Mutation trials on a nanobody against a Telluria group response regulator

The nanobody covered a largely hydrophobic surface on a response regulator from the Telluria group, spanning two helices and the loop and strand between them. Every structure and every change in binding described here was predicted by computer, and none was measured. Residues are numbered sequentially along each chain, with no antibody numbering scheme.

Target sequence: METKSPWIAVVDDDAAICRALVRLLRSAGLSARAFPGGAAFLQAISEQHPCCVILDVHMPELTGLDVQARLATLAPEMGVILISGHPKPQEQFRALHQLPLAYLQKPVNDQLLLDAIAQVYPQGLLS

Starting binder: QVQLVETGGGSVQAGDSLTLSCAASERTLRFYSIGWYRQVPGKEREPVAALYIVNDLENYADSVEGRFTISRDNAKNTMYLRMSSLKPEDTAVYYCAAWAARPGGRPKLYWGQGTQVTVSS

A model of the two together, with the target as the first chain:
């Protein structure tokens, strides 16, 4: 309960996407951190959970769907937003089992992303 | 706390079409992502189709892709599943579902009572 500000994680192996999304989130007044892959993200959250994670589906080693499935057990309270450059029906269907907040196609629309985050971000963060 | 009621189930022959409807209580459906699930006796309930609230992106199981269409009409507070080219393998109890995120919480999933669809050869 002593954790102060909620924050958003961005998990994508493309550093340019991480930078762009973190800039967008910060320009909207949100606290954000980027991670280059699922393993780094899962290790980091053992200390403190973000309220929401923006999670790339296609990543080496652990896919976004693999991370999502792990989060359903490890941190079920965390909102998940999936992003994909090439959405495939089978992957979208698998993601649905864990009830993500949204499944967005890259390039990610700024307003759709912010709208999805607004569903879970604690009280009036958008000013 | 949304209540969901399915209608439109029934018996049809292979190749026929059928449309399921799901009415939601009050004017609440527009605040939810929506989906249809189905269950064959002895098997787990499985998702068939979904629309996410944010971008209305349609998602379908491989077995129904190209044959089924999910939609919603927020003015009527109703979701639909249009099923065409029905096969005996589509025989199941169909459930509508709705879910929404909660601040800092796991999405809550609401179910309808189910409606039977039977497809004969």
């Amino acid at each position: 309960m002593e954790t102060k500000s909620p924050w958003i994680a961005v998990v994508d192996d493309d550093a340019a996407i991480c930078r762009a999304l973190v800039r967008l989130l910060r320009s909207a007044g949100l606290s954000a951190r980027a991670f280059p892959g699922g393993a780094a993200f899962l290790q980091a959250i053992s200390e403190q959970h973000p309220c929401c994670v923006i999670l790339d589906v296609h990543m080496p080693e652990l896919t976004g769907l693999d991370v999502q499935a792990r989060l359903a057990t490890l941190a079920p309270e965390m909102g998940v937003i999936l992003i994909s450059g090439h959405p495939k029906p089978q992957e979208q269907f698998r993601a649905l089992h864990q009830l993500p907040l949204a499944y967005l196609q890259k390039p990610v629309n700024d307003q759709l992303l912010l709208d999805a985050i607004a569903q879970v971000y604690p009280q009036g963060l958008l000013s | 706390q949304v209540q969901l009621v399915e209608t439109g189930g029934g018996s049809v022959q292979a190749g026929d079409s059928l449309t399921l409807s799901c009415a939601a209580s009050e004017r609440t459906l527009r605040f939810y992502s929506i989906g249809w699930y189905r269950q064959v006796p002895g098997k787990e309930r499985e998702p068939v189709a979904a629309l996410y609230i944010v971008n209305d992106l349609e998602n379908y199981a491989d077995s129904v892709e190209g044959r089924f269409t999910i939609s919603r009409d927020n003015a009527k507070n109703t979701m639909y599943l249009r099923m065409s080219s029905l096969k005996p393998e589509d025989t199941a109890v169909y459930y509508c579902a709705a879910w929404a995120a909660r601040p800092g919480g796991r999405p809550k999933l609401y179910w309808g009572q189910g409606t039977q669809v039977t497809v004969s050869s």

At the start, the binder's framework residue Pro47 lay against target Phe93, Leu96 and His97. In CDR2, Tyr52 rested on target Leu96, Pro100 and Tyr103, and Asn55 hydrogen-bonded to the backbone of target Tyr103. CDR3 gathered Trp99, Pro107 and Leu109 around target Leu99. Each trial mutated the parent, meaning the best binder up to that point, and was compared with it.

Trial 1 put valine in place of Pro103 and isoleucine in place of Gly104, and computed binding held about level. In CDR3, Val103 skimmed target Gln119 through Gln123, a longer stretch than proline had reached, while Ile104 found no lasting partner. Binder Trp99 gained a hydrogen bond to the backbone of target Pro100, but binder Asp62 lost one to target Gln90. The starting design remained the parent.

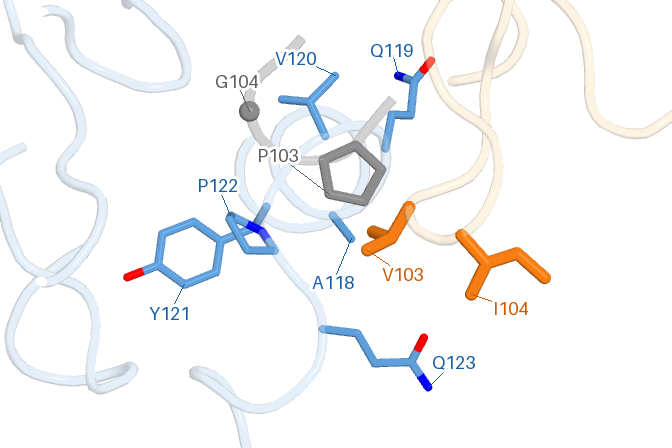
Valine in place of Pro103 and isoleucine in place of Gly104 near target Ala118 to Gln123, with the parent laid onto the new pose, old side chains gray, new ones orange and target residues blue. These views use one predicted model apiece and draw its polar contacts as dashes; some don't hold up in repeat predictions, and the text doesn't count them.

Trial 2 placed aspartate in place of Ile53, leucine in place of Val54 and phenylalanine in place of Leu109. Computed binding went down, and the binder could not be placed reliably. Val54 had fitted against target Ala102 and Ala116, and Leu109 against target Leu99. Larger side chains may have crowded these spots, though the new charge could also have contributed.

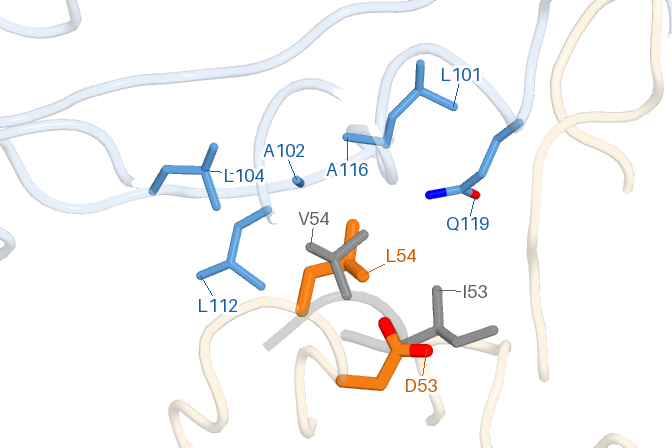
Leucine in place of Val54 and aspartate in place of Ile53, near target Ala102, Ala116 and Gln119.

With alanine in place of Tyr52 and tyrosine in place of Pro107, computed binding went down in trial 3. No dependable arrangement of the complex emerged. Alanine probably could not fill the space the ring had occupied over target Leu96, Pro100 and Tyr103, and tyrosine may have been too bulky for proline's seat on target Leu99.

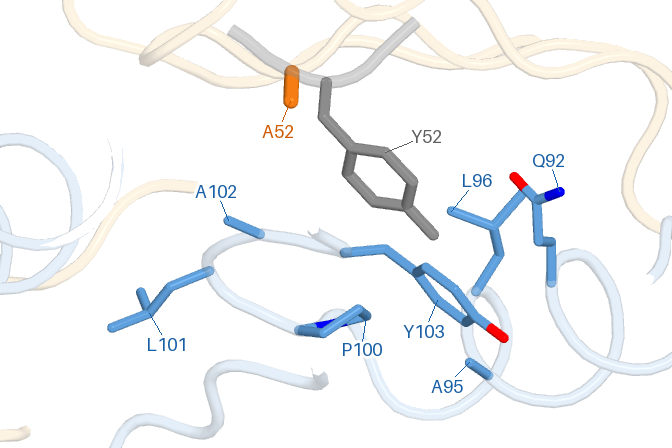
Alanine in place of Tyr52, with target Leu96, Pro100 and Tyr103.

Trial 4 combined valine in place of Tyr52, methionine in place of Gly104 and asparagine in place of Pro107. Computed binding went down, with the binder's position again uncertain. Valine is hydrophobic but lacks tyrosine's reach and flat face, which may matter over target Pro100 and Tyr103. Its effect could not be separated from those of the CDR3 mutations.

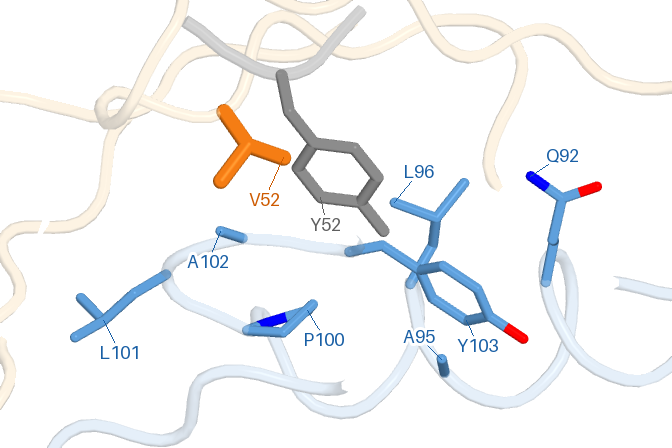
Valine in place of Tyr52, beside target Leu96, Pro100 and Tyr103.

Trial 5 put valine in place of Ile53 and glutamate in place of Pro103, and computed binding went up. Val53 only grazed target Gln119, as isoleucine had, and Glu103 made no stable contact. Binder Val54 gained packing on target Asp115, while binder Asp62 lost its hydrogen bond to target Gln90. Both shifts had also appeared in trial 1, so the contacts did not explain the gain. This variant became the parent.

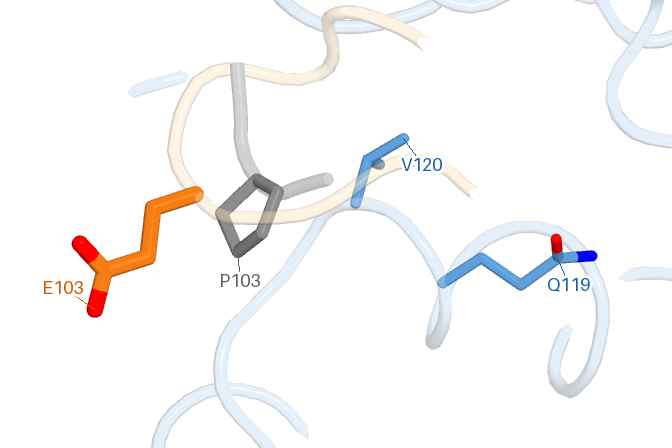
Glutamate in place of Pro103, near target Gln119 and Val120.

In trial 6, threonine in place of Tyr52 and tyrosine in place of Ala100 sent computed binding far down. The complex had no trustworthy geometry. The parent's Tyr52 had spanned target Leu96, Pro100, Ala102 and Tyr103, a patch probably too broad for threonine. Ala100 had only brushed target Gln119, and a ring there may have disturbed CDR3.

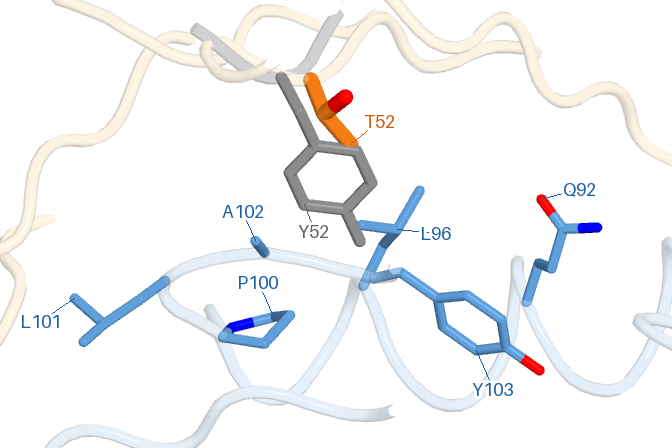
Threonine in place of Tyr52, with target Leu96, Pro100, Ala102 and Tyr103.

Trial 7 introduced aspartate in place of Asn55 and arginine in place of Gly104. Computed binding went down. Asp55 still lay against target Leu112 but lost the hydrogen bond to the backbone of target Tyr103, plausibly because a carboxylate cannot donate a hydrogen bond as an amide can. Arg104 engaged nothing consistently, and binder Val54 came away from target Ala102 and Leu112.

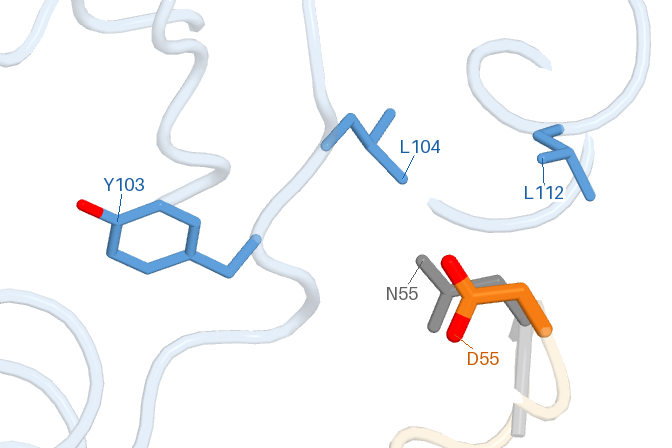
Aspartate in place of Asn55, beside target Tyr103, Leu104 and Leu112.

For trial 8, with phenylalanine in place of Arg102 and arginine in place of Gly105, computed binding went down. Phe102 stayed at the fringe, near target Gln119 and Val120. Gly105 had lightly touched target Cys51, Glu77 to Gly79 and Val120, whereas Arg105 grazed only target Lys4 and Glu77. Binder Val54 also lost its packing on target Asp115. These small differences gave no clear cause.

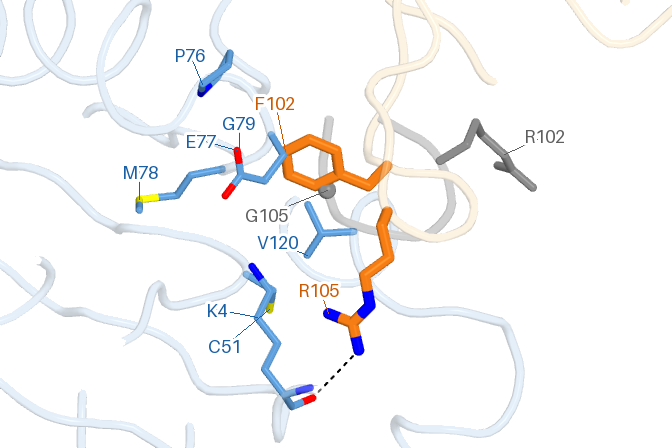
Phenylalanine in place of Arg102 and arginine in place of Gly105, with target Lys4, Glu77 and Val120.

Trial 9 carried arginine in place of Tyr52, glutamate in place of Asn59 and serine in place of Gly105. Computed binding went down sharply, and the binder's placement was unresolved. Arginine brought a charge to a position facing mostly nonpolar side chains, while glutamate replaced an amide that had hydrogen-bonded to target Gln92. Either could have been costly, as could the loss of glycine's flexibility.

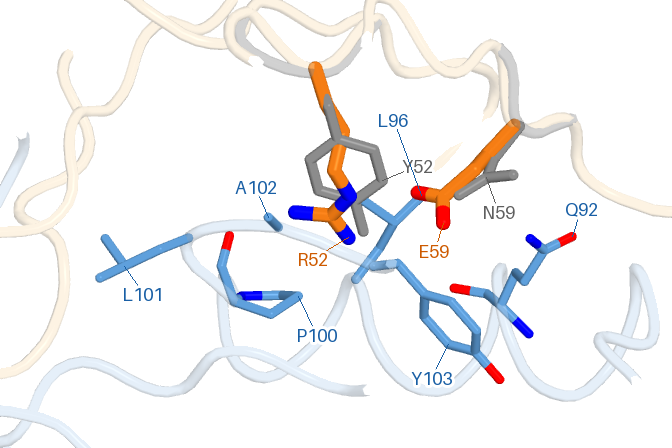
Arginine in place of Tyr52 and glutamate in place of Asn59, laid onto the parent's pose near target Gln92, Leu96 and Tyr103.

Aspartate in place of Tyr52 and glutamine in place of Arg106 took computed binding far down in trial 10. No reliable complex was predicted. A short, charged side chain seemed a poor match for the patch around target Leu96 and Pro100. Arg106 had also leaned on target Glu77 and shared a backbone hydrogen bond with it, so both mutations may have counted.

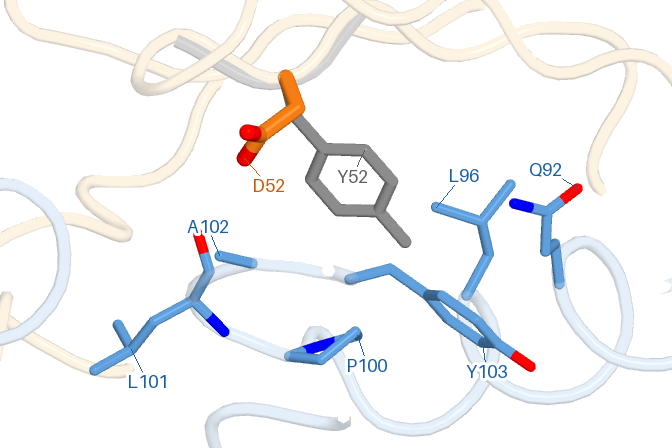
Aspartate in place of Tyr52, laid onto the parent's pose beside target Leu96, Pro100 and Tyr103.

Trial 11 put lysine in place of Tyr32, glycine in place of Asp56 and leucine in place of Arg102. Computed binding went up by a large margin, and the binder shifted on the target. Tyr32 had made no lasting contact, but Lys32 lay against target Leu101 and hydrogen-bonded to the backbone of target Gln119, a role suited to a long hydrocarbon stem tipped with an amine. Neighbouring binder Ser33 settled on target Leu99 and Leu101 and bonded to the backbone of target Pro100.

Some packing was lost, including that of binder Leu109 on target Leu99, and neither Gly56 nor Leu102 held a steady contact. Bringing CDR1 into the interface was a likely source of the gain, although any of the three mutations could have enabled the shift. All three passed into the new parent.

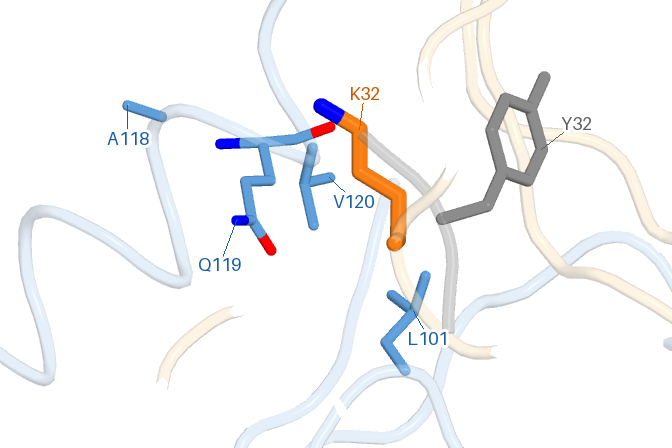
Lysine in place of Tyr32 near target Leu101 and Gln119, with the old binder laid onto the new pose.

In trial 12, with alanine in place of Val53 and serine in place of Arg106, computed binding went down. Ala53 still grazed target Gln119, while Ser106 lost arginine's faint contact with target Pro6 and Cys51. The cost may have been indirect: despite some gains elsewhere, binder Lys32 and Asn59 lost their hydrogen bonds to target Gln119 and Gln92, and binder Leu57 left target Tyr103.

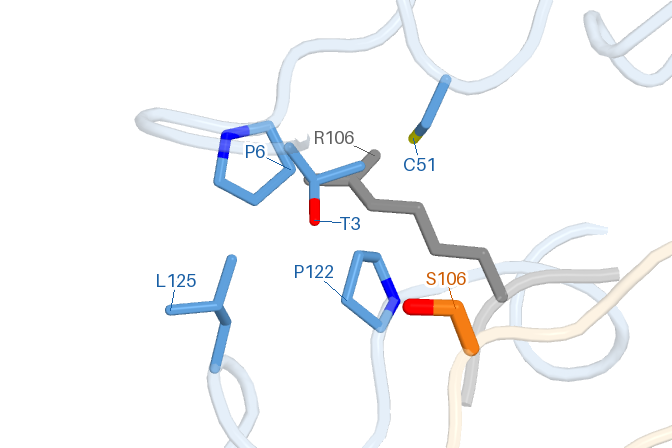
Serine in place of Arg106, near target Pro6, Cys51 and Pro122.

Trial 13 combined glutamine in place of Asn59, valine in place of Pro107 and tryptophan in place of Leu109, and computed binding went down. Gln59 kept the hydrogen bond to target Gln92 and also reached target Leu96. Val107 stayed on target Val120, and Trp109 pressed against target Leu99. Binder Tyr37 lost its packing on target Leu96, but otherwise the contacts offered little explanation.

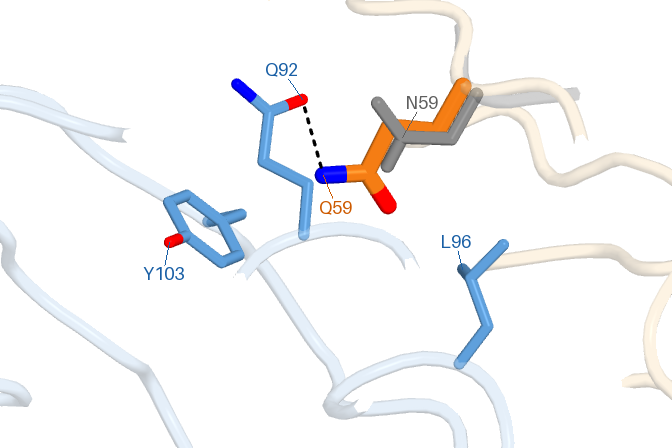
Glutamine in place of Asn59, with target Gln92, Leu96 and Tyr103.

Trial 14 brought threonine in place of Val53, valine in place of Asn55 and glycine in place of Pro107. Computed binding went down steeply. Val55 touched target Leu112, but its nonpolar side chain could not bond to the backbone of target Tyr103. Gly107 gave up proline's packing on target Val120, and Thr53 had no steady partner. Binder Lys32 lost its bond to target Gln119 and binder Ser33 changed partners, so the damage was probably spread over several sites.

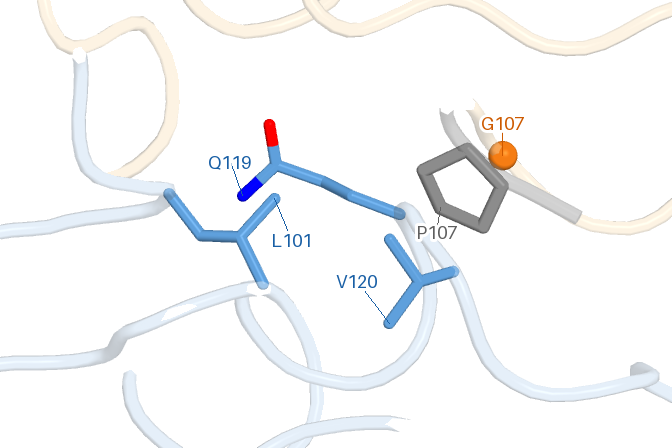
Glycine in place of Pro107, beside target Leu101, Gln119 and Val120.

With leucine in place of Ile34, arginine in place of Asn59 and leucine in place of Trp99, computed binding went down in trial 15. Tryptophan had covered target Glu77, Gly79, Leu99 and Leu101 and bonded to the backbone of target Leu99. Its smaller replacement, which has no side-chain donor, kept only target Leu101, a likely cause of the decline. Arg59 also lost the hydrogen bond to target Gln92, while position 34 stayed marginal.

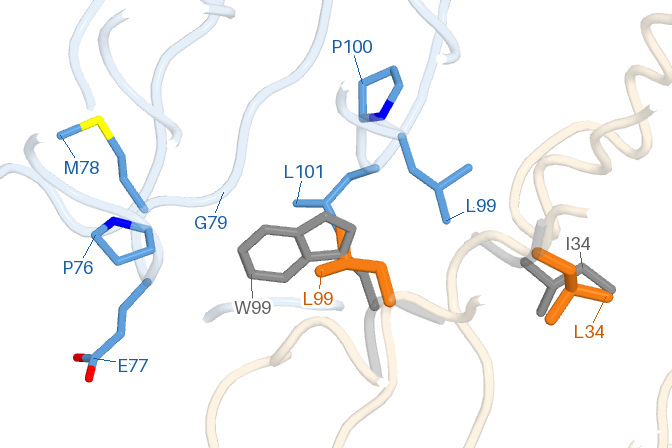
Leucine in place of both Trp99 and Ile34, with target Glu77, Gly79, Leu99 and Leu101.

Trial 16 put tyrosine in place of Val54 and phenylalanine in place of Ala98, and computed binding went far down. Valine had sat on target Asp115 and Ala116, whereas tyrosine lay across target Leu104, Ala116 and Gln119. Phe98, like alanine, hardly reached target Leu99. Binder Tyr52 lost target Leu101, though other packing was gained. The rings may have strained the fit, but the contacts did not account for so large a drop.

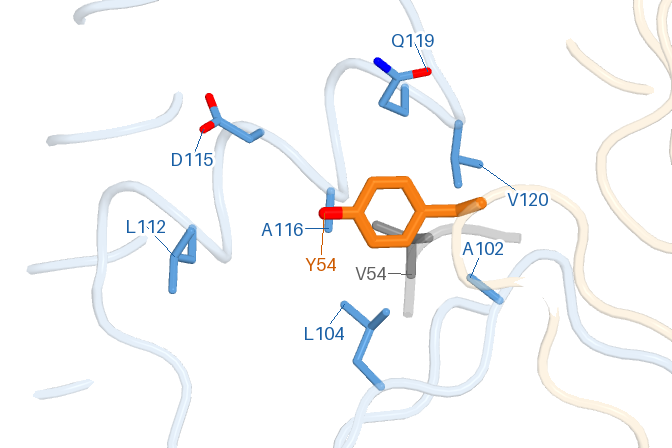
Tyrosine in place of Val54, near target Leu104, Asp115, Ala116 and Gln119.

Trial 17 introduced valine in place of Ile34 and alanine in place of Pro107. Computed binding went up. Ala107 traded proline's packing on target Val120 for a backbone-to-backbone hydrogen bond with target Gln119, possibly because alanine has the backbone NH that proline lacks. Val34 remained at the edge of target Leu99. Binder Lys32 left target Gln119 and bonded to the backbones of target Asp115, Ala116 and Ala118, where the end of a helix offers carbonyls suited to an amine. Both mutations were kept, their separate contributions unknown.

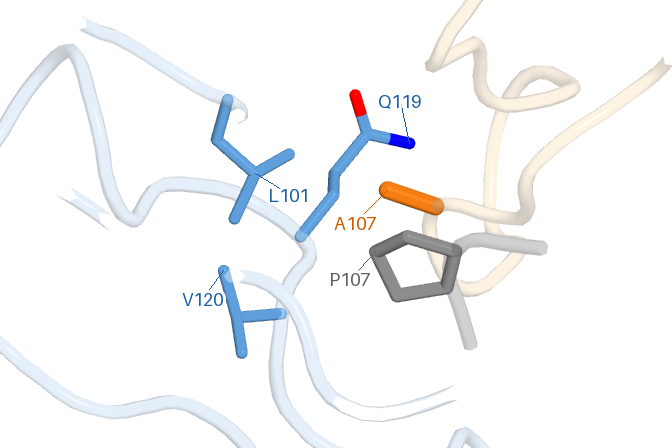
Alanine in place of Pro107, beside target Leu101, Gln119 and Val120.

The trial 17 design was the best overall, with a confidently predicted interface and computed binding far above the start. It carried Lys32, Val34, Val53, Gly56, Leu102, Glu103 and Ala107.

Final binder: QVQLVETGGGSVQAGDSLTLSCAASERTLRFKSVGWYRQVPGKEREPVAALYVVNGLENYADSVEGRFTISRDNAKNTMYLRMSSLKPEDTAVYYCAAWAALEGGRAKLYWGQGTQVTVSS

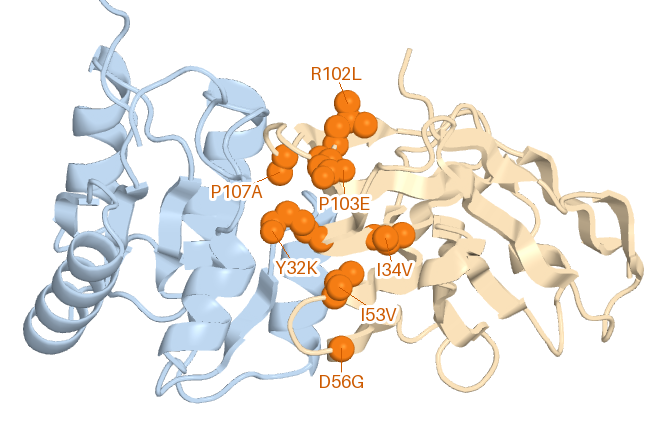
The whole final complex, with the target pale blue, the binder pale orange and the side chains that differ from the start as orange spheres.

Against this target, the predictions favored broad aromatic side chains at binder positions 52 and 99: tyrosine over target Pro100 to Tyr103, and tryptophan against target Leu99 and Leu101. Every variant lacking Tyr52 lost a reliable pose, although each carried other mutations too. Compact Val54 suited the helix at target Leu112, Asp115 and Ala116, while binder Tyr37, Pro47, Ala50 and Ala61 covered the patch at target Phe93 and Leu96.

Around that core, the predictions favored hydrogen bonds, many to the target's backbone, from binder Lys32, Ser33, Asn55 and Asn59 and from the main chain of Ala107. They disfavored designs with small or charged residues at binder position 52, added bulk at 54, no side-chain donor at 55 or 99, or a shorter replacement for Arg106, which ended up bonded to the backbones of target Cys51 and Val120.